A nanobody against a Bacillaceae LysR-type helix-turn-helix protein

The starting design was a 125-residue nanobody that sat against a mostly helical surface of an HTH LysR-type domain-containing protein from Bacillaceae. All structures and binding outcomes here were computed, not measured.

Target sequence: MDMKWIETFLVAAKYENFRKTSELLFLSQPTVTAHIKHLEQELGASFFKRSGRHVYLTEAGRRFVPHAEKLAESYYDGVQTLESFKQGFQRKITVAVAPYILLQLFCQDFLALFYIDILKSKL

Starting nanobody: EVQLVESGGGLVEAGGSLRLSCVASGLVSSINILAWFRQVPGQEREFVSHIIIIINKAYYADSVKGRFTISRDNAKNAMYLQMNELKPDDTAVYYCAAEARGIGLGIAPEDYDFWGQGTQVTVSS

Here is the predicted structure of the unmutated complex.
């Protein structure tokens, strides 16, 4: 499951227009079609049908919309949680290398960070 | 219906930063897309960025990608445009726009139903 397929589905369900969907998401129309096809294949349901020149959301598609919305929201919240965690981790590393006492750290990556912070701490 | 008010424009030196604000009021629950456009006198309005509300995801014109960032504050019904590494070519009137009716393409000015008054951004060399 690729979250890009869920995002494409939600916009396509809103506008019922693959051309508009492709332009809003800065994707090609073949890419939009492929995302919907991959999602339909994985979930075993057809979410869109073509009638004449128009694309319409099916009953299965209409029923899936609220679930797709929850998936997208939960994914975004998870990403934001990780970004907050990464920022806290970087601050801890910066504070930990400030005392320079030390016991020099033996990891190459850690030695690089330590050396950089000594250079930044020069007056 | 929907009213949009921009603020935060001004004069800044090249390489500097500004943060624009757009506060929405009225029937804000009807908004599907919030966007920034800009206009240089004698030219048509140019797409800068938009955020698609249902997926909470932002997209940017190539000319500003990596330098400009949209964010939202849902409690204040506000959208922000953080503009970093500003260039003289970024000088323009910046407009906030909202799409609520699902008409048109969404990256052209005619696709947007509601517009703010605009805020001037001037980047000196």
């Amino acid at each position: 499951m690729d979250m890009k397929w869920i995002e494409t589905f939600l916009v396509a369900a809103k506008y019922e227009n693959f051309r508009k969907t492709s332009e809003l998401l800065f994707l090609s129309q073949p890419t939009v079609t492929a995302h919907i096809k991959h999602l339909e294949q994985e979930l075993g349901a057809s979410f869109f049908k073509r009638s004449g020149r128009h694309v319409y959301l099916t009953e299965a598609g209409r029923r899936f919309v609220p679930h797709a919305e929850k998936l997208a929201e939960s994914y975004y919240d998870g990403v934001q949680t990780l970004e907050s965690f990464k920022q806290g981790f970087q601050r801890k590393i910066t504070v930990a290398v400030a005392p320079y006492i030390l016991l020099q750290l033996f990891c190459q990556d850690f030695l690089a960070l330590f050396y950089i912070d000594i250079l930044k701490s020069k007056l | 219906e929907v009213q949009l008010v921009e603020s935060g424009g001004g004069l800044v030196e090249a390489g500097g930063s500004l943060r624009l604000s757009c506060v929405a009021s009225g029937l804000v629950s009807s908004i599907n897309i919030l966007a920034w456009f800009r206009q240089v006198p004698g030219q048509e309005r140019e797409f800068v960025s938009h955020i698609i509300i249902i997926i909470n995801k932002a997209y940017y014109a190539d000319s500003v990608k990596g330098r400009f960032t949209i964010s939202r504050d849902n409690a204040k019904n506000a959208m922000y445009l953080q503009m970093n590494e500003l260039k003289p070519d970024d000088t323009a009137v910046y407009y906030c726009a909202a799409e609520a009716r699902g008409i048109g393409l969404g990256i052209a000015p005619e696709d947007y139903d509601f517009w703010g008054q605009g805020t001037q951004v001037t980047v000196s060399s």

Numbering runs sequentially along each chain and follows no antibody scheme. The nanobody's I33 in CDR1 and H50 and I52 in CDR2 gathered around target L24, while its F47, Y59 and I107 met target F26. CDR2 also reached the target helix bearing E7, L10 and V11. In CDR3, E99 hydrogen-bonded to target Y15 and formed a salt bridge with target K20.

The first design was I54L+I55N+Y59K. I54 had grazed target L10, V11 and E69, I55 had rested against target E7, L10 and V11, and Y59 had covered target L25 and F26. The combination was predicted to impair binding severely, so the start remained the incumbent, the best design so far. No reliable pose emerged, perhaps because polar side chains now faced two largely hydrophobic patches.

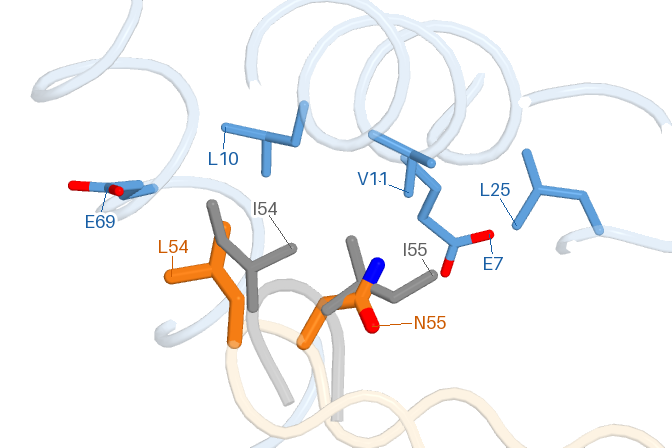
I54L+I55N overlaid on the incumbent's pose, with old side chains gray, new ones orange, and target E7, L10, V11, L25 and E69 blue. Only one of the repeated predictions is pictured each time, with dashes for its possible hydrogen bonds; a bond that most other predictions lack is treated as absent in the text.

K57S+A108K replaced a lysine salt-bridged to target E7 and an alanine with no lasting contact. This was predicted to impair binding. S57 hydrogen-bonded to E7, but I33 left target L24 and E99 lost target Y15 and K20, suggesting a cost spread across the interface.

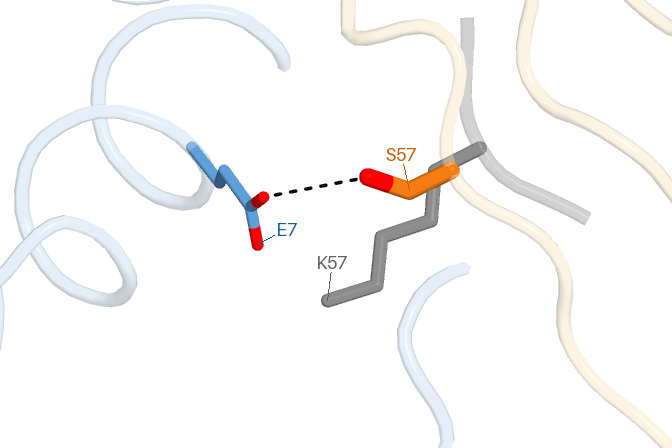
K57S beside target E7.

I54M+I55M changed both isoleucines facing target L10 and V11, of which I55 made the firmer contact. The pair was predicted to impair binding greatly. The nanobody could not be placed with confidence, and flexible methionines may have fitted this helix less well than compact, branched side chains.

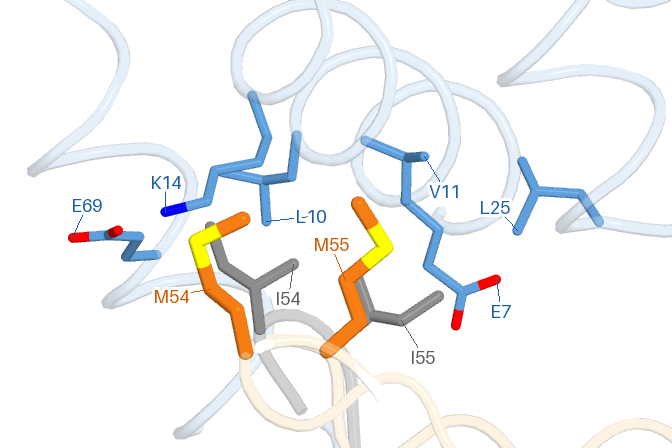
I54M+I55M overlaid on the incumbent's pose near target E7, L10 and V11.

In I33Y+G102W, aromatics replaced an isoleucine touching target L24 and a glycine whose backbone hydrogen-bonded to target K20. They were predicted to impair binding sharply. With no dependable pose to inspect, crowding at either site was only a plausible explanation.

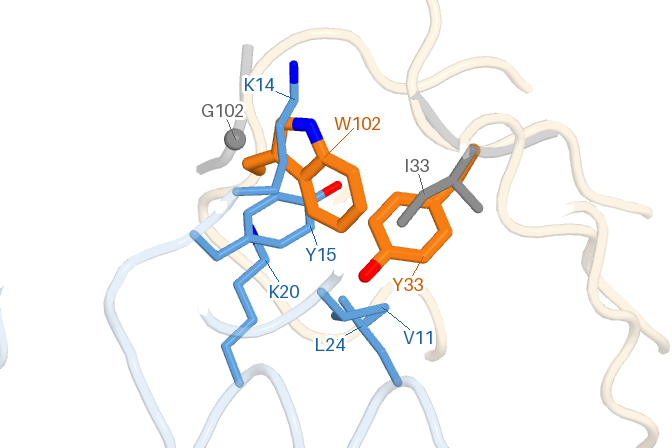
I33Y+G102W overlaid on the incumbent's pose near target Y15, K20 and L24.

H50I+G102V altered the same glycine along with H50, which lay against target L24 and hydrogen-bonded to its backbone. These changes were predicted to impair binding heavily, leaving no convincing complex. Isoleucine cannot supply that side-chain hydrogen bond, and valine may have strained CDR3.

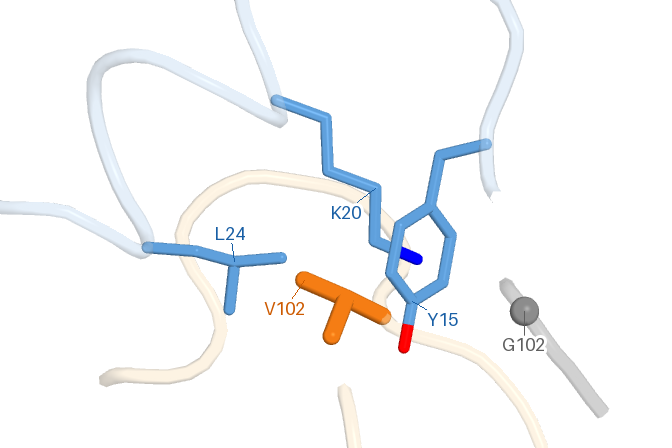
G102V overlaid on the incumbent's pose near target Y15, K20 and L24.

Next, K57H+I107R changed the partner of target E7 and an isoleucine resting on target F26. Together they were predicted to impair binding. H57 hydrogen-bonded to E7, while R107 kept F26 and engaged target E23 through both a salt bridge and a hydrogen bond to its backbone. Those additions apparently did not repay the loss of the E7 salt bridge or of the isoleucine.

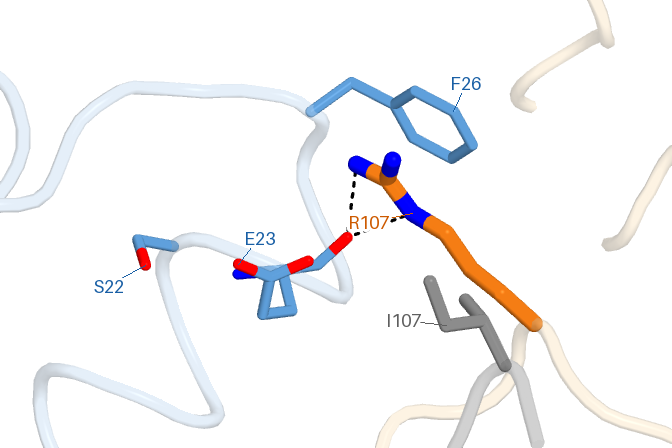
I107R with target S22, E23 and F26.

V28T+K57S+L105G replaced a valine with no stable contact, the lysine paired with target E7, and a leucine lying against target E23. The set was predicted to improve binding and became the incumbent. T28 made no steady contact, S57 hydrogen-bonded to E7, G105 brushed target L24, and E99 lost its salt bridge to target K20. These contacts did not explain the gain, though glycine may have let CDR3 settle more comfortably.

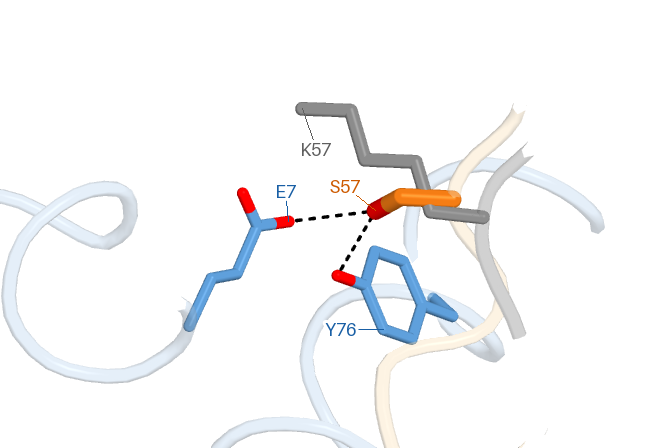
K57S with target E7 and Y76.

On this background came I55M+G104Y. I55 had contacted target E7, L10 and V11, with a backbone hydrogen bond to target Y76, and the G104 backbone had bonded to target K20. The changes were predicted to impair binding severely, and no trustworthy pose remained. Methionine at 55 again came under suspicion, although the tyrosine could equally have disturbed CDR3.

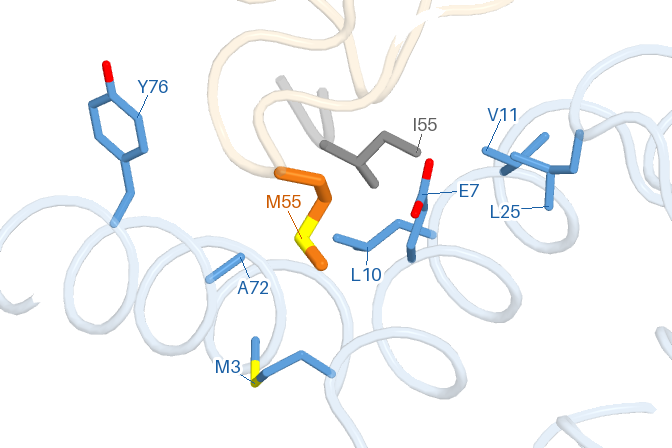
I55M with target E7, L10, V11 and Y76.

N32P+I54Y replaced an asparagine that touched and hydrogen-bonded to target K14, and an isoleucine now seated on target L10. This was predicted to impair binding by a wide margin. The placement became uncertain, possibly because proline distorted CDR1 or tyrosine was too large for its site.

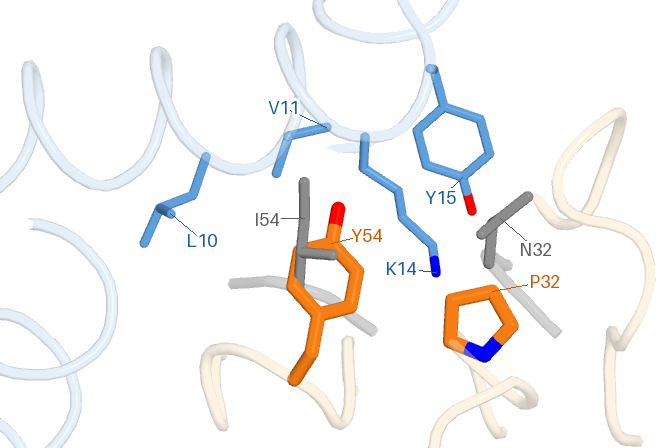
N32P+I54Y overlaid on the incumbent's pose near target L10, V11, K14 and Y15.

Y59F+G104R removed the hydroxyl from the ring covering target L25 and F26, and replaced a glycine bonded through its backbone to target K20. Predicted to improve binding, both changes passed into the new incumbent. F59 kept both hydrophobic contacts, while R104 only skimmed target Y15 and K20. Phenylalanine may have suited the nonpolar patch better, but its contribution was not isolated.

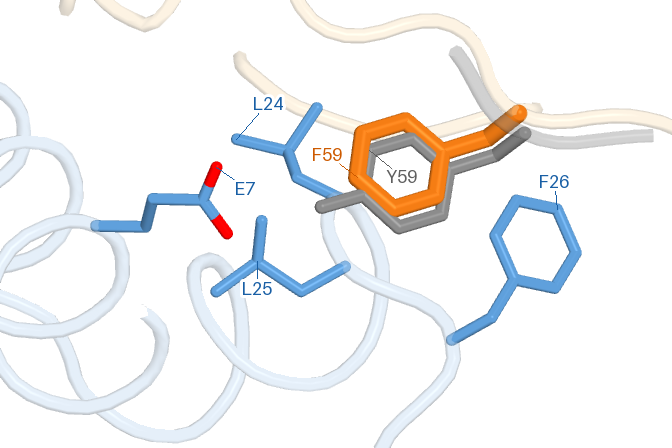
Y59F with target E7, L24, L25 and F26.

I55L+S57R+R104N changed the isoleucine on target E7, L10 and V11, the serine bonded to E7, and the arginine skimming target Y15 and K20. The trio was predicted to impair binding. L55 kept the same neighbours, R57 formed a salt bridge with E7 and leaned on target Y76, and N104 grazed Y15. The contacts offered no clear reason for the decline.

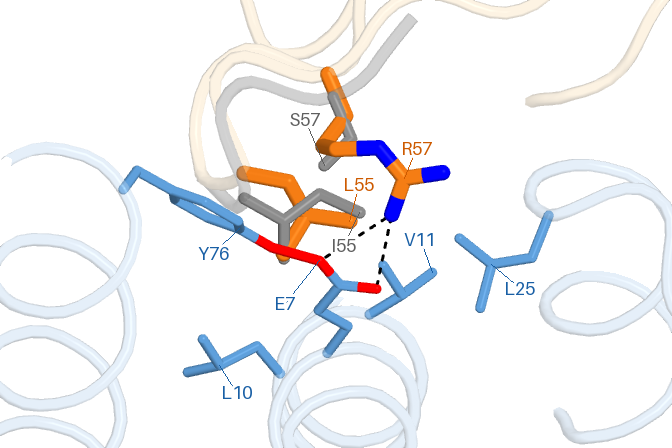
I55L+S57R with target E7, L10, V11 and Y76.

In CDR1, N32Y+I33D replaced the hydrogen-bond partner of target K14 and the isoleucine against target L24. These were predicted to impair binding drastically, with no reliable pose. Placing a carboxylate beside leucine was a likely penalty, and the tyrosine may have added to it.

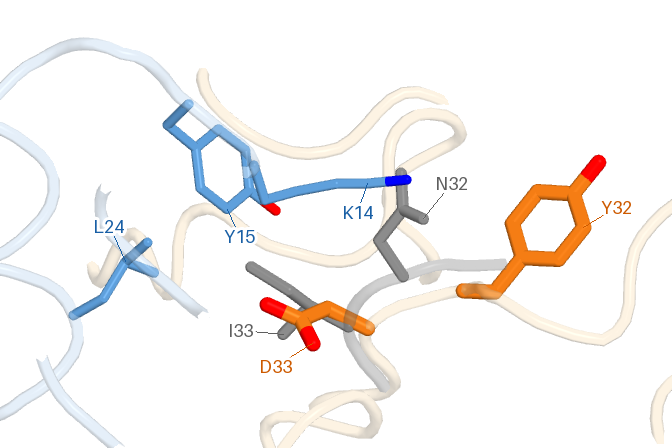
N32Y+I33D overlaid on the incumbent's pose near target K14, Y15 and L24.

I33T+I107L changed the isoleucines touching target L24 and F26, respectively. Although chemically modest, the pair was predicted to impair binding greatly. No well-defined complex emerged, suggesting that at least one site was sensitive to side-chain shape or polarity.

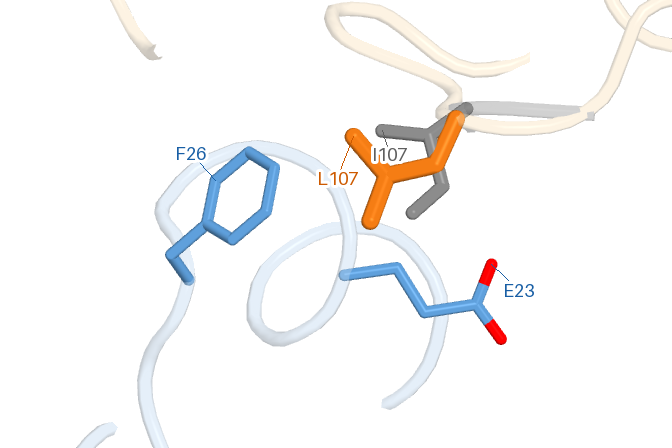
I107L overlaid on the incumbent's pose near target E23 and F26.

I33T+F59D+G106S repeated the change beside target L24, and also replaced the ring on target L25 and F26 and a glycine lightly touching target E23 and L24. It was predicted to impair binding severely and gave no credible pose. Loss of hydrophobic cover was a reasonable explanation, though I33T was never tested alone.

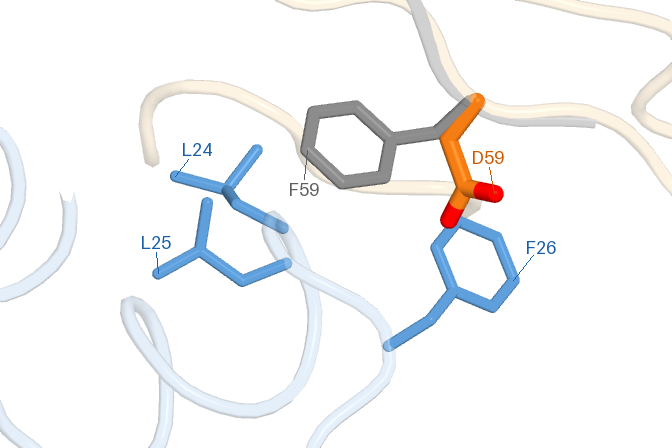
F59D overlaid on the incumbent's pose near target L24, L25 and F26.

F59Y+G105L restored two starting residues. F59 had covered target L25 and F26, and the G105 backbone had by now formed a hydrogen bond to target K20. The reversal was predicted to impair binding strongly, leaving the pose uncertain. Both residues had been accommodated at the start, so their effect probably depended on context, perhaps including the neighbouring R104 in CDR3.

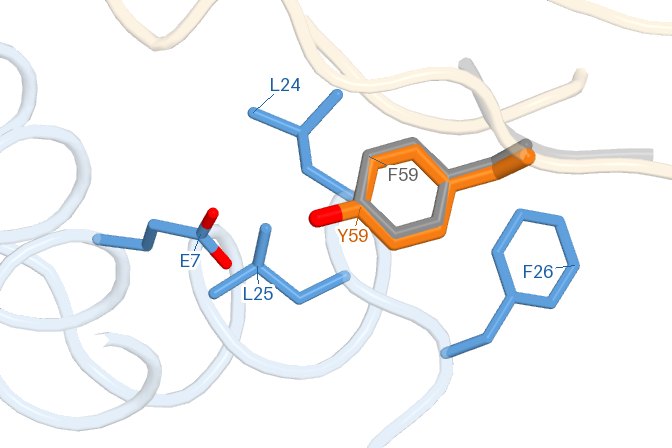
F59Y with target E7, L24, L25 and F26.

S57K+R104G also restored two starting residues, replacing the serine bonded to target E7 and the arginine grazing target Y15 and K20. This pair was predicted to improve binding and was kept. K57 lay against E7 and regained its salt bridge, G104 lightly touched target Y15, K20 and L24, and E99 gained packing against Y15. The charge pair, a more pliable CDR3, or both may have helped.

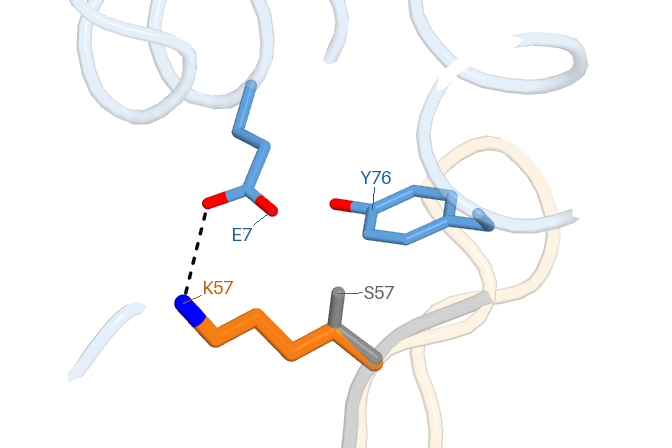
S57K with target E7 and Y76.

That design was the best overall. Its net changes, V28T+Y59F+L105G, were predicted to improve binding greatly over the start, and its interface was modelled with confidence.

Final nanobody: EVQLVESGGGLVEAGGSLRLSCVASGLTSSINILAWFRQVPGQEREFVSHIIIIINKAFYADSVKGRFTISRDNAKNAMYLQMNELKPDDTAVYYCAAEARGIGGGIAPEDYDFWGQGTQVTVSS

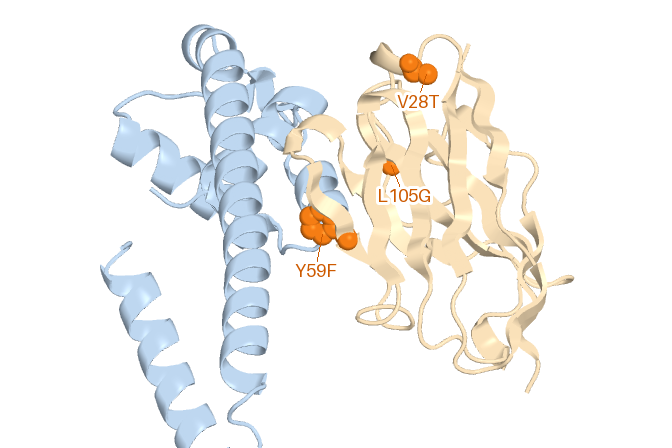
The final complex, with the target pale blue, the nanobody pale orange and side chains that differ from the start as orange spheres.

For this target, the predictions favored close hydrophobic cover of its L24, L25 and F26. The nanobody supplied I33, I52 and H50 around L24, with the histidine also bonding to the target backbone, and the aromatic F47 and F59 at F26, with F59 reaching L25 too. They also favored isoleucines at binder positions 54 and 55, against the target helix carrying L10 and V11.

Around that core, the preferred design paired binder K57 with target E7, binder E99 with target Y15, and binder D111 with target K20. Its CDR3 had glycines at 102, 104 and 105, the last offering its backbone to K20, although arginine at 104 was tolerated in one setting, as was serine at 57. Because changes always came in groups, the cautions are inferences: the predictions argued against polar replacements at binder position 33, charge at 59, bulk at 102, and replacing H50, I54 or I55, even with other hydrophobic residues.